# Substitutions in a minibinder against a SUKH superfamily protein

The target was a SUKH superfamily protein from Verrucomicrobiaceae.

Target sequence: MGLSADIAMQFCGRQITAAELDAFEGRHGVSLPKGYRKFMRAYNGGMVSPLAHFTFLDRDYCLHSLYSLNDNFPYELDRMCKSLNWEMAYSLGHLCFGRDPGGSEFFIATRGPDSGAIHFVDREEALGLGVVRIADSFRQLMEGLVPA

Starting binder: SKTKGDQALELGVRMQRLRNIGVKEKDPELYEEMEEAFKEIVELAEKGEITDEALEVFKKRVKKGEEKYLN

In silico complex, binder last:
Amino acid sequence: MGLSADIAMQFCGRQITAAELDAFEGRHGVSLPKGYRKFMRAYNGGMVSPLAHFTFLDRDYCLHSLYSLNDNFPYELDRMCKSLNWEMAYSLGHLCFGRDPGGSEFFIATRGPDSGAIHFVDREEALGLGVVRIADSFRQLMEGLVPA
Amino acid sequence: SKTKGDQALELGVRMQRLRNIGVKEKDPELYEEMEEAFKEIVELAEKGEITDEALEVFKKRVKKGEEKYLN
Repeated sequence: MGLSADIAMQFCGRQITAAELDAFEGRHGVSLPKGYRKFMRAYNGGMVSPLAHFTFLDRDYCLHSLYSLNDNFPYELDRMCKSLNWEMAYSLGHLCFGRDPGGSEFFIATRGPDSGAIHFVDREEALGLGVVRIADSFRQLMEGLVPA
Repeated sequence: SKTKGDQALELGVRMQRLRNIGVKEKDPELYEEMEEAFKEIVELAEKGEITDEALEVFKKRVKKGEEKYLN
């Protein structure tokens, strides 16, 4: 899975099947990038412990938790990816899969040549919302997590 | 460096913000303009047809809306 030896997933969702992930792809018209799919099979979401961040261009992005499919840990994946707050990103093939402690969210591209790209979207109301591509793949993001 | 996909996501997020502002400020012209831009960019994205020229037009449409409420 590629997690740093210094971090673990806590409160993981129940183990899910390949068929459940295939059904999710069908419901949303997406193709899950390989690294994210493997993570979901291994953990099905959860909370990153201890608190950890990914550093990109002198800024730290804290990945607090990742959403679980078919499990009701505080944010369930089907509900979160369909959130009206992110209708435009969803329609463009970006899947909201996790968040920082403040509620800003992480997205993974599921279509086209950018498939696998990780974007962070700052929920602050500043003009020109901070939409930043922080990693080129889910594996890069997860392997780059370092305890805070 | 931003790909065409990176730019499209950024513009989509900005269009959604402006659409919400259109509701809050009771500005149906802004709401409809952002809804139209959203439909157009999604259609182009689905076809794999987003060009630099199209992105520039979307940027101008979004900036025009932002200048009205966010300057």

Every structure and binding effect described here was predicted computationally rather than measured.

## Candidate 1

With D6E, L9T, V13R and L70I, predicted binding was far weaker than for the starting design, the first parent. No reliable pose emerged. In the parent's first helix, Leu9 lay against the target's Ala89, His94, His119 and Val131, and Val13 also met Val131. Polar replacements probably suited this largely nonpolar patch poorly, although no substitution was tested alone.

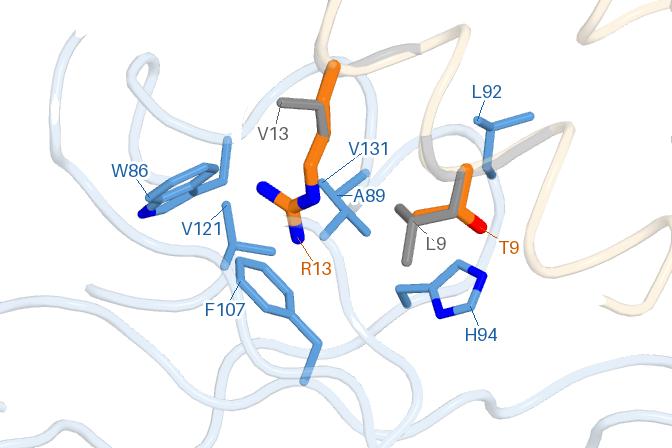
L9T and V13R laid onto the parent's pose near target Ala89, His94 and Val131, with old side chains gray, new ones orange and target residues blue. Throughout, dashed lines are the polar contacts of just the one model drawn; the text counts only contacts that most of the models share.

## Candidate 2

L9D, F38L, I41M and E66D came out far behind in the prediction, again without a dependable pose. Burying a charge in place of Leu9 would be costly. However, the binder's Phe38, in helix 2, had covered target Met88 and Ser91, so shrinking it may also have mattered.

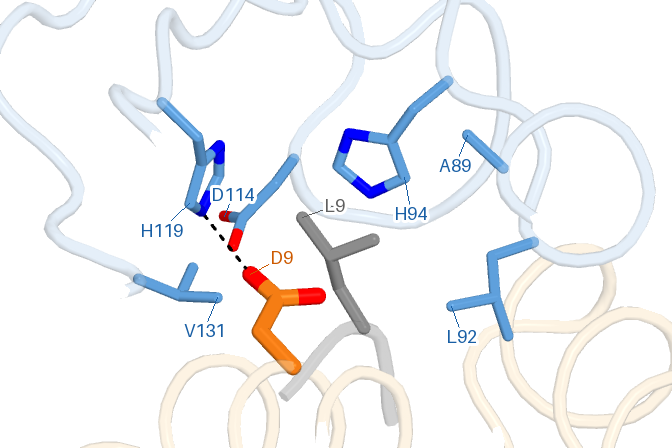
L9D with target Ala89, His94, His119 and Val131.

## Candidate 3

G5S, R19L, L55I and L70N were together expected to hurt. The binder's Ser5 gained contact with target Asp114, but Leu19 traded a salt bridge to target Glu87 for packing on Met88, and Asn70 lost touch with target Leu127. The binder's unchanged Gln16 also shed hydrogen bonds to the target backbone, a possible source of the decline.

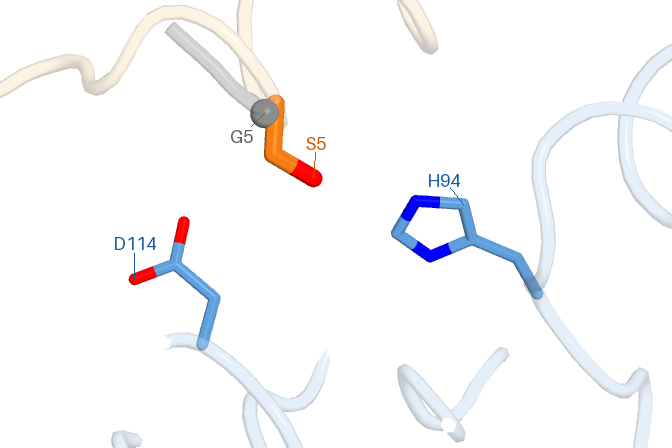
G5S beside target His94 and Asp114.

## Candidate 4

A45D alone made predicted binding stronger. The binder's Ala45, in helix 2, had only grazed target Leu92. Aspartate packed against that leucine and formed a salt bridge with target Arg111, so the gain plausibly came from pairing opposite charges. This candidate became the parent.

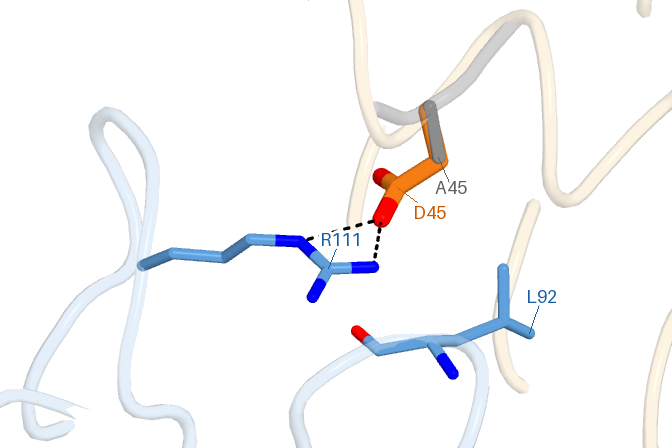
A45D with target Leu92 and Arg111.

## Candidate 5

E46K left predicted binding about the same, and the parent was kept. Glutamate and lysine both merely brushed the target's Ser91 and Arg111, which may explain why reversing a charge mattered so little here.

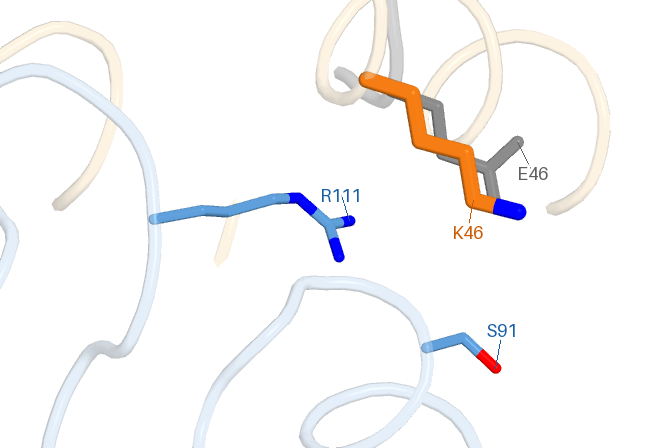
E46K near target Ser91 and Arg111.

## Candidate 6

G5H, A8I, Q16T and V42T were expected to hurt greatly. The parent's Gln16, in helix 1, had hydrogen-bonded to the backbone of target Leu84, Asn85, Glu87 and Met88. Threonine, probably too short to do the same, simply rested on Asn85. The binder's Thr42 also loosened valine's packing on target Ser91 and Leu92. New contacts from the binder's His5 and Ile8 apparently could not compensate.

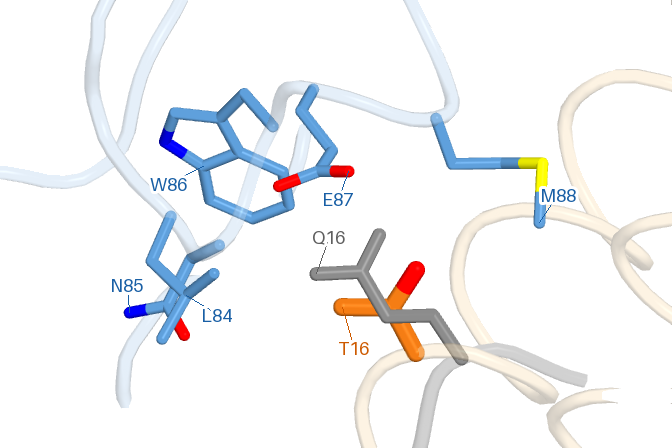
Q16T beside target residues Leu84 through Met88.

## Candidate 7

Predicted binding was weaker with D6H, V13F, R17V and E46D. The binder's His6 packed on target His119 but lacked aspartate's hydrogen bond to it and salt bridge to Arg133. Its Val17 lost arginine's contacts with target Glu125 and Ala126. Although Phe13 spread across target Ala89, Phe107, Val121 and Val131, the polar losses may have outweighed that packing.

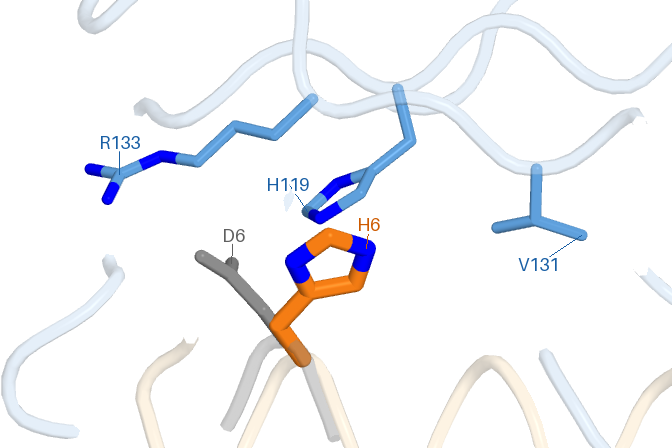
D6H with target His119, Val131 and Arg133.

## Candidate 8

G12A came out about level in the prediction and was not adopted. The added methyl group in helix 1 settled against target Met88, while the binder's Val42 lost its packing on target Leu92. There seemed to be room for alanine, but little to gain from it alone.

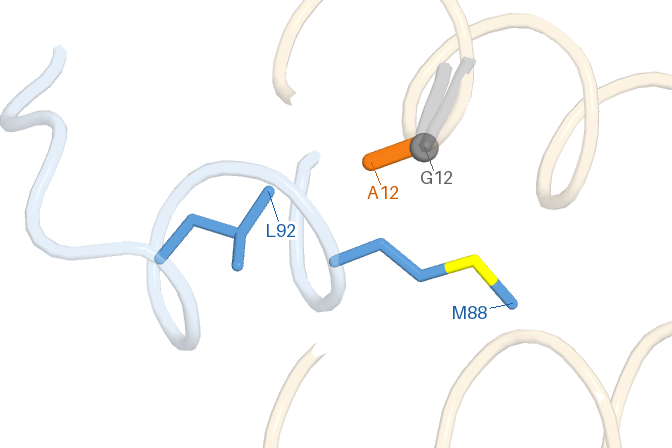
G12A near target Met88 and Leu92.

## Candidate 9

R19K was expected neither to help nor to hurt, so the parent stayed. Lysine made no lasting target contact, giving up arginine's salt bridge to target Glu87. That bridge therefore appeared dispensable, and its loss was unlikely to explain candidate 3.

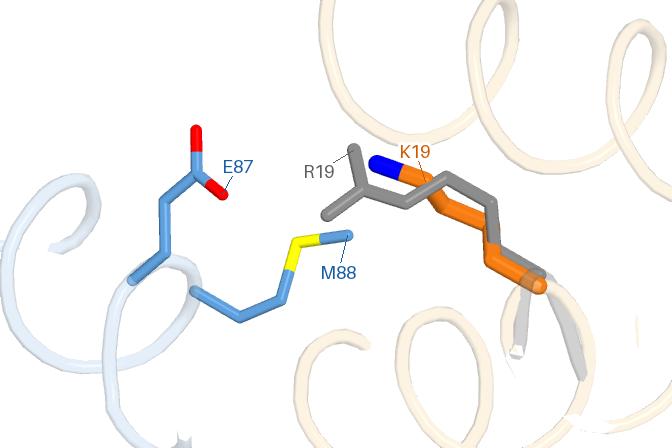
R19K near target Glu87 and Met88.

## Candidate 10

T3H, A8L and Q16F fell far behind in the prediction. The binder's Phe16 still touched target Met88, but its ring could not make glutamine's hydrogen bonds to the backbone. Near the binder's N-terminus, His3 also lost threonine's hydrogen bond to target Asp114. The parallel with candidate 6 pointed toward Gln16 without isolating it.

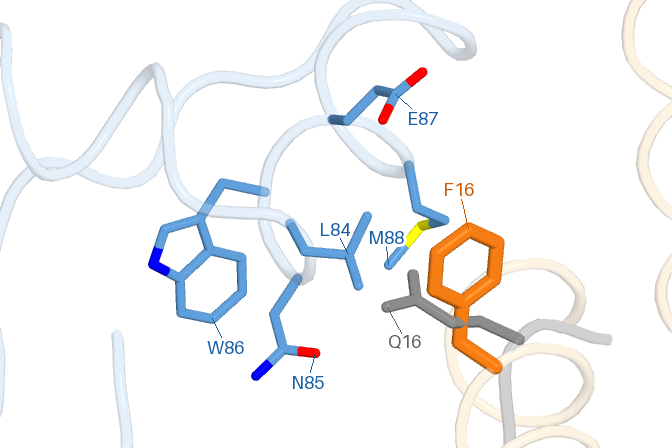
Q16F beside target residues Leu84 through Met88.

## Candidate 11

L9D, E10R, V42A and L70F made predicted binding much weaker and left the pose uncertain. As in candidate 2, a carboxylate replaced the binder's well-packed Leu9. Shortening its Val42 may also have removed support from the target's Ser91 and Leu92.

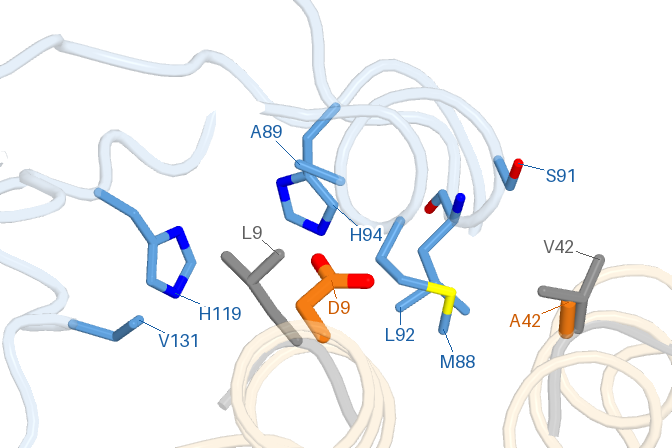
L9D and V42A laid onto the parent's pose near target Ala89, Ser91, Leu92 and His94.

## Candidate 12

The combination of T3W, G12D, E46T and E66K was expected to hurt badly. Without a trustworthy pose, only the parent offered clues. Its Gly12 sat close to target Met88 and Leu92, unpromising neighbors for a charge, and tryptophan was unlikely to preserve Thr3's hydrogen bond to target Asp114.

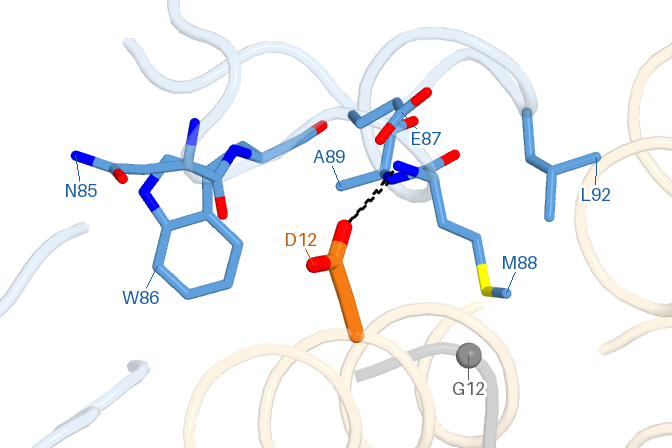
G12D near target Met88, Ala89 and Leu92.

## Candidate 13

Predicted binding dropped sharply with L9G, F38Y and D45H, and the binder could not be placed with confidence. Glycine removed the Leu9 side chain and tends to destabilize helices. Histidine removed the charge that had paired with target Arg111. Either could have contributed, as could tyrosine's added hydroxyl.

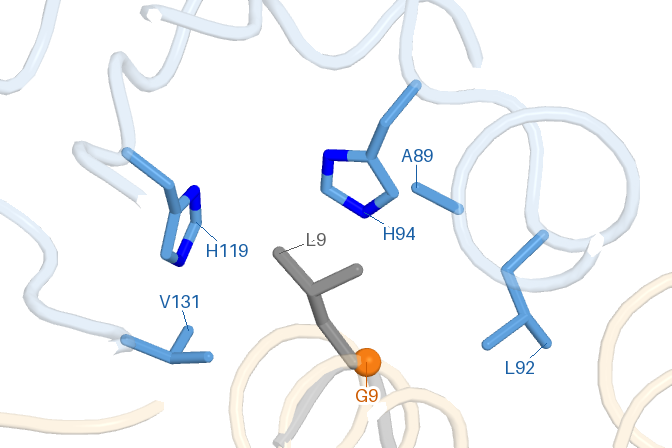
L9G laid onto the parent's pose near target Ala89, His94, His119 and Val131.

## Candidate 14

D6Q, G12Y and V13F finished far behind in the prediction, with no credible pose. Neutral glutamine could not keep the salt bridge to target Arg133, and tyrosine may have crowded target Met88 and Leu92. Candidate 7 had retained a pose with V13F, making that substitution a less likely sole cause.

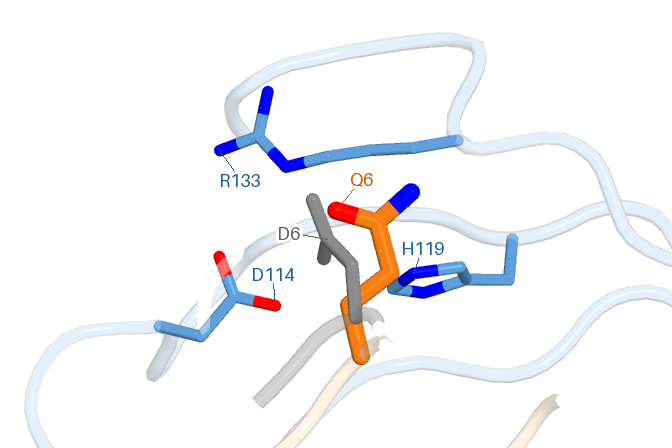
D6Q with target Asp114, His119 and Arg133.

## Candidate 15

G5P, G12A, M15Y and E46K came out ahead in the prediction and were all carried into the new parent. The binder's Ala12 and Tyr15 both packed on target Met88, which their predecessors had scarcely reached. Pro5 only skimmed target Asp114, though proline can suit the start of a helix. Since G12A and E46K had each been neutral alone, the benefit may have come from tyrosine, proline or the combination.

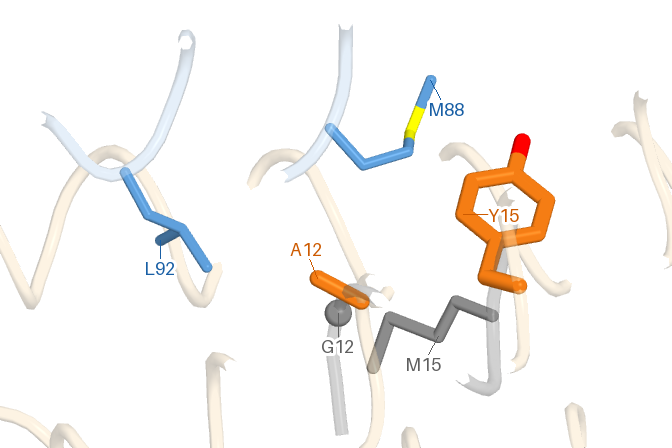
G12A and M15Y with target Met88 and Leu92.

## Candidate 16

V13I, R17S, N20Q and V42A gave far weaker predicted binding. The binder's Ile13 kept valine's contacts with target Val121 and Val131, and Gln20 gained a hydrogen bond to target Asn85. However, Ser17 lost touch with the target, Ala42 loosened from target Ser91, and the binder's Gln16 lost its hydrogen bond to the Met88 backbone. These changes did not clearly explain so large a drop.

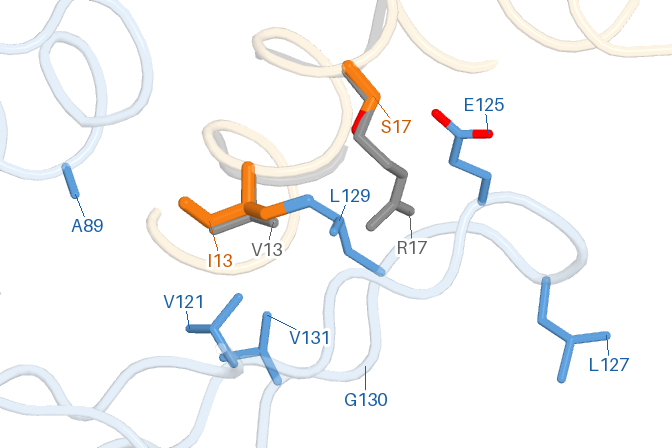
V13I and R17S near target Val121, Glu125, Leu127 and Val131.

## Candidate 17

D6E, R14K and K39D were expected to help, and this candidate became the parent. The binder's Glu6 kept the salt bridge to target Arg133, lost the hydrogen bond to His119, and packed on Asp114 despite their like charges. Binder positions 14 and 39 made no sustained target contact before or after, so the source of the gain remained unclear. The result did suggest that D6E alone had not caused candidate 1's decline.

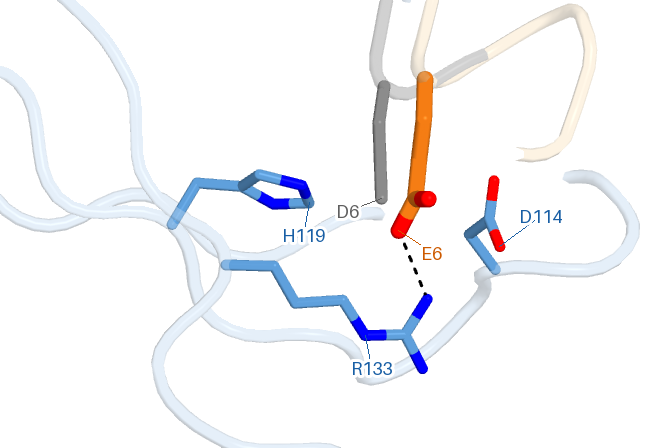
D6E with target Asp114, His119 and Arg133.

## Candidate 18

With V13A, R17K and D45E, predicted binding was much weaker. The parent's Val13 had packed on target Trp86, Val121 and Val131, whereas alanine hardly reached Val131. The binder's Lys17 likewise gave up arginine's packing on target Trp86 and Glu125. Because Glu45 preserved the contacts with target Leu92 and Arg111, lost packing along helix 1 seemed the likelier cause.

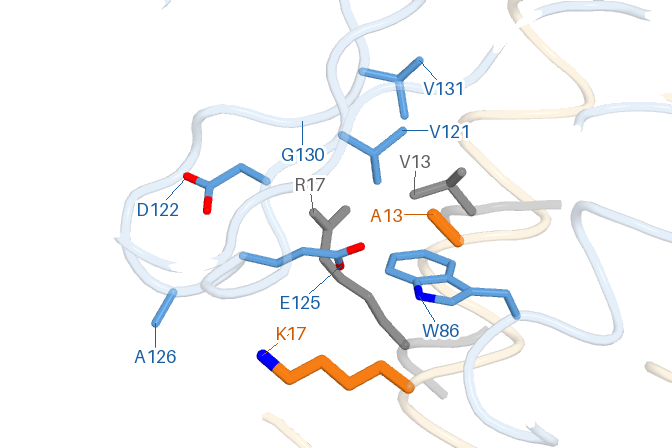
V13A and R17K near target Trp86, Val121, Glu125 and Val131.

## What the predictions favored

Candidate 17 was the best design overall, carrying G5P, D6E, G12A, R14K, M15Y, K39D, A45D and E46K. Its interface was modelled with confidence, and its predicted binding was far stronger than at the start.

Final binder: SKTKPEQALELAVKYQRLRNIGVKEKDPELYEEMEEAFDEIVELDKKGEITDEALEVFKKRVKKGEEKYLN

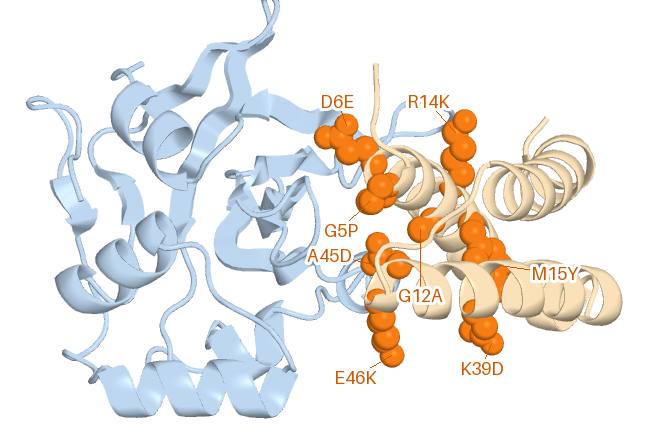
The final complex, with the target pale blue, the binder pale orange and side chains that differ from the start as orange spheres.

Most substitutions came in groups, so these preferences are largely inferences. The predictions favored a nonpolar core on the binder: Leu9 against target Ala89, His94, His119 and Val131, and Val13 against Trp86, Val121 and Val131. The binder's Tyr15 and Phe38 covered target Met88, with Val42 on neighboring Ser91.

Around that core, they favored the binder's Gln16 for hydrogen bonds to the target backbone at Glu87 and Met88, its long Arg17 against target Trp86 and Glu125, and its Thr3 for a hydrogen bond to target Asp114. Acidic side chains suited binder position 6, facing target Arg133, and position 45, facing Arg111; Asp45 was the only gain shown in isolation. Binder positions 19 and 46 tolerated lysine.

The predictions argued against polar residues or glycine at binder position 9, bulk or charge at 12, neutral residues at 6, and giving up Val13, Gln16, Arg17 or Val42.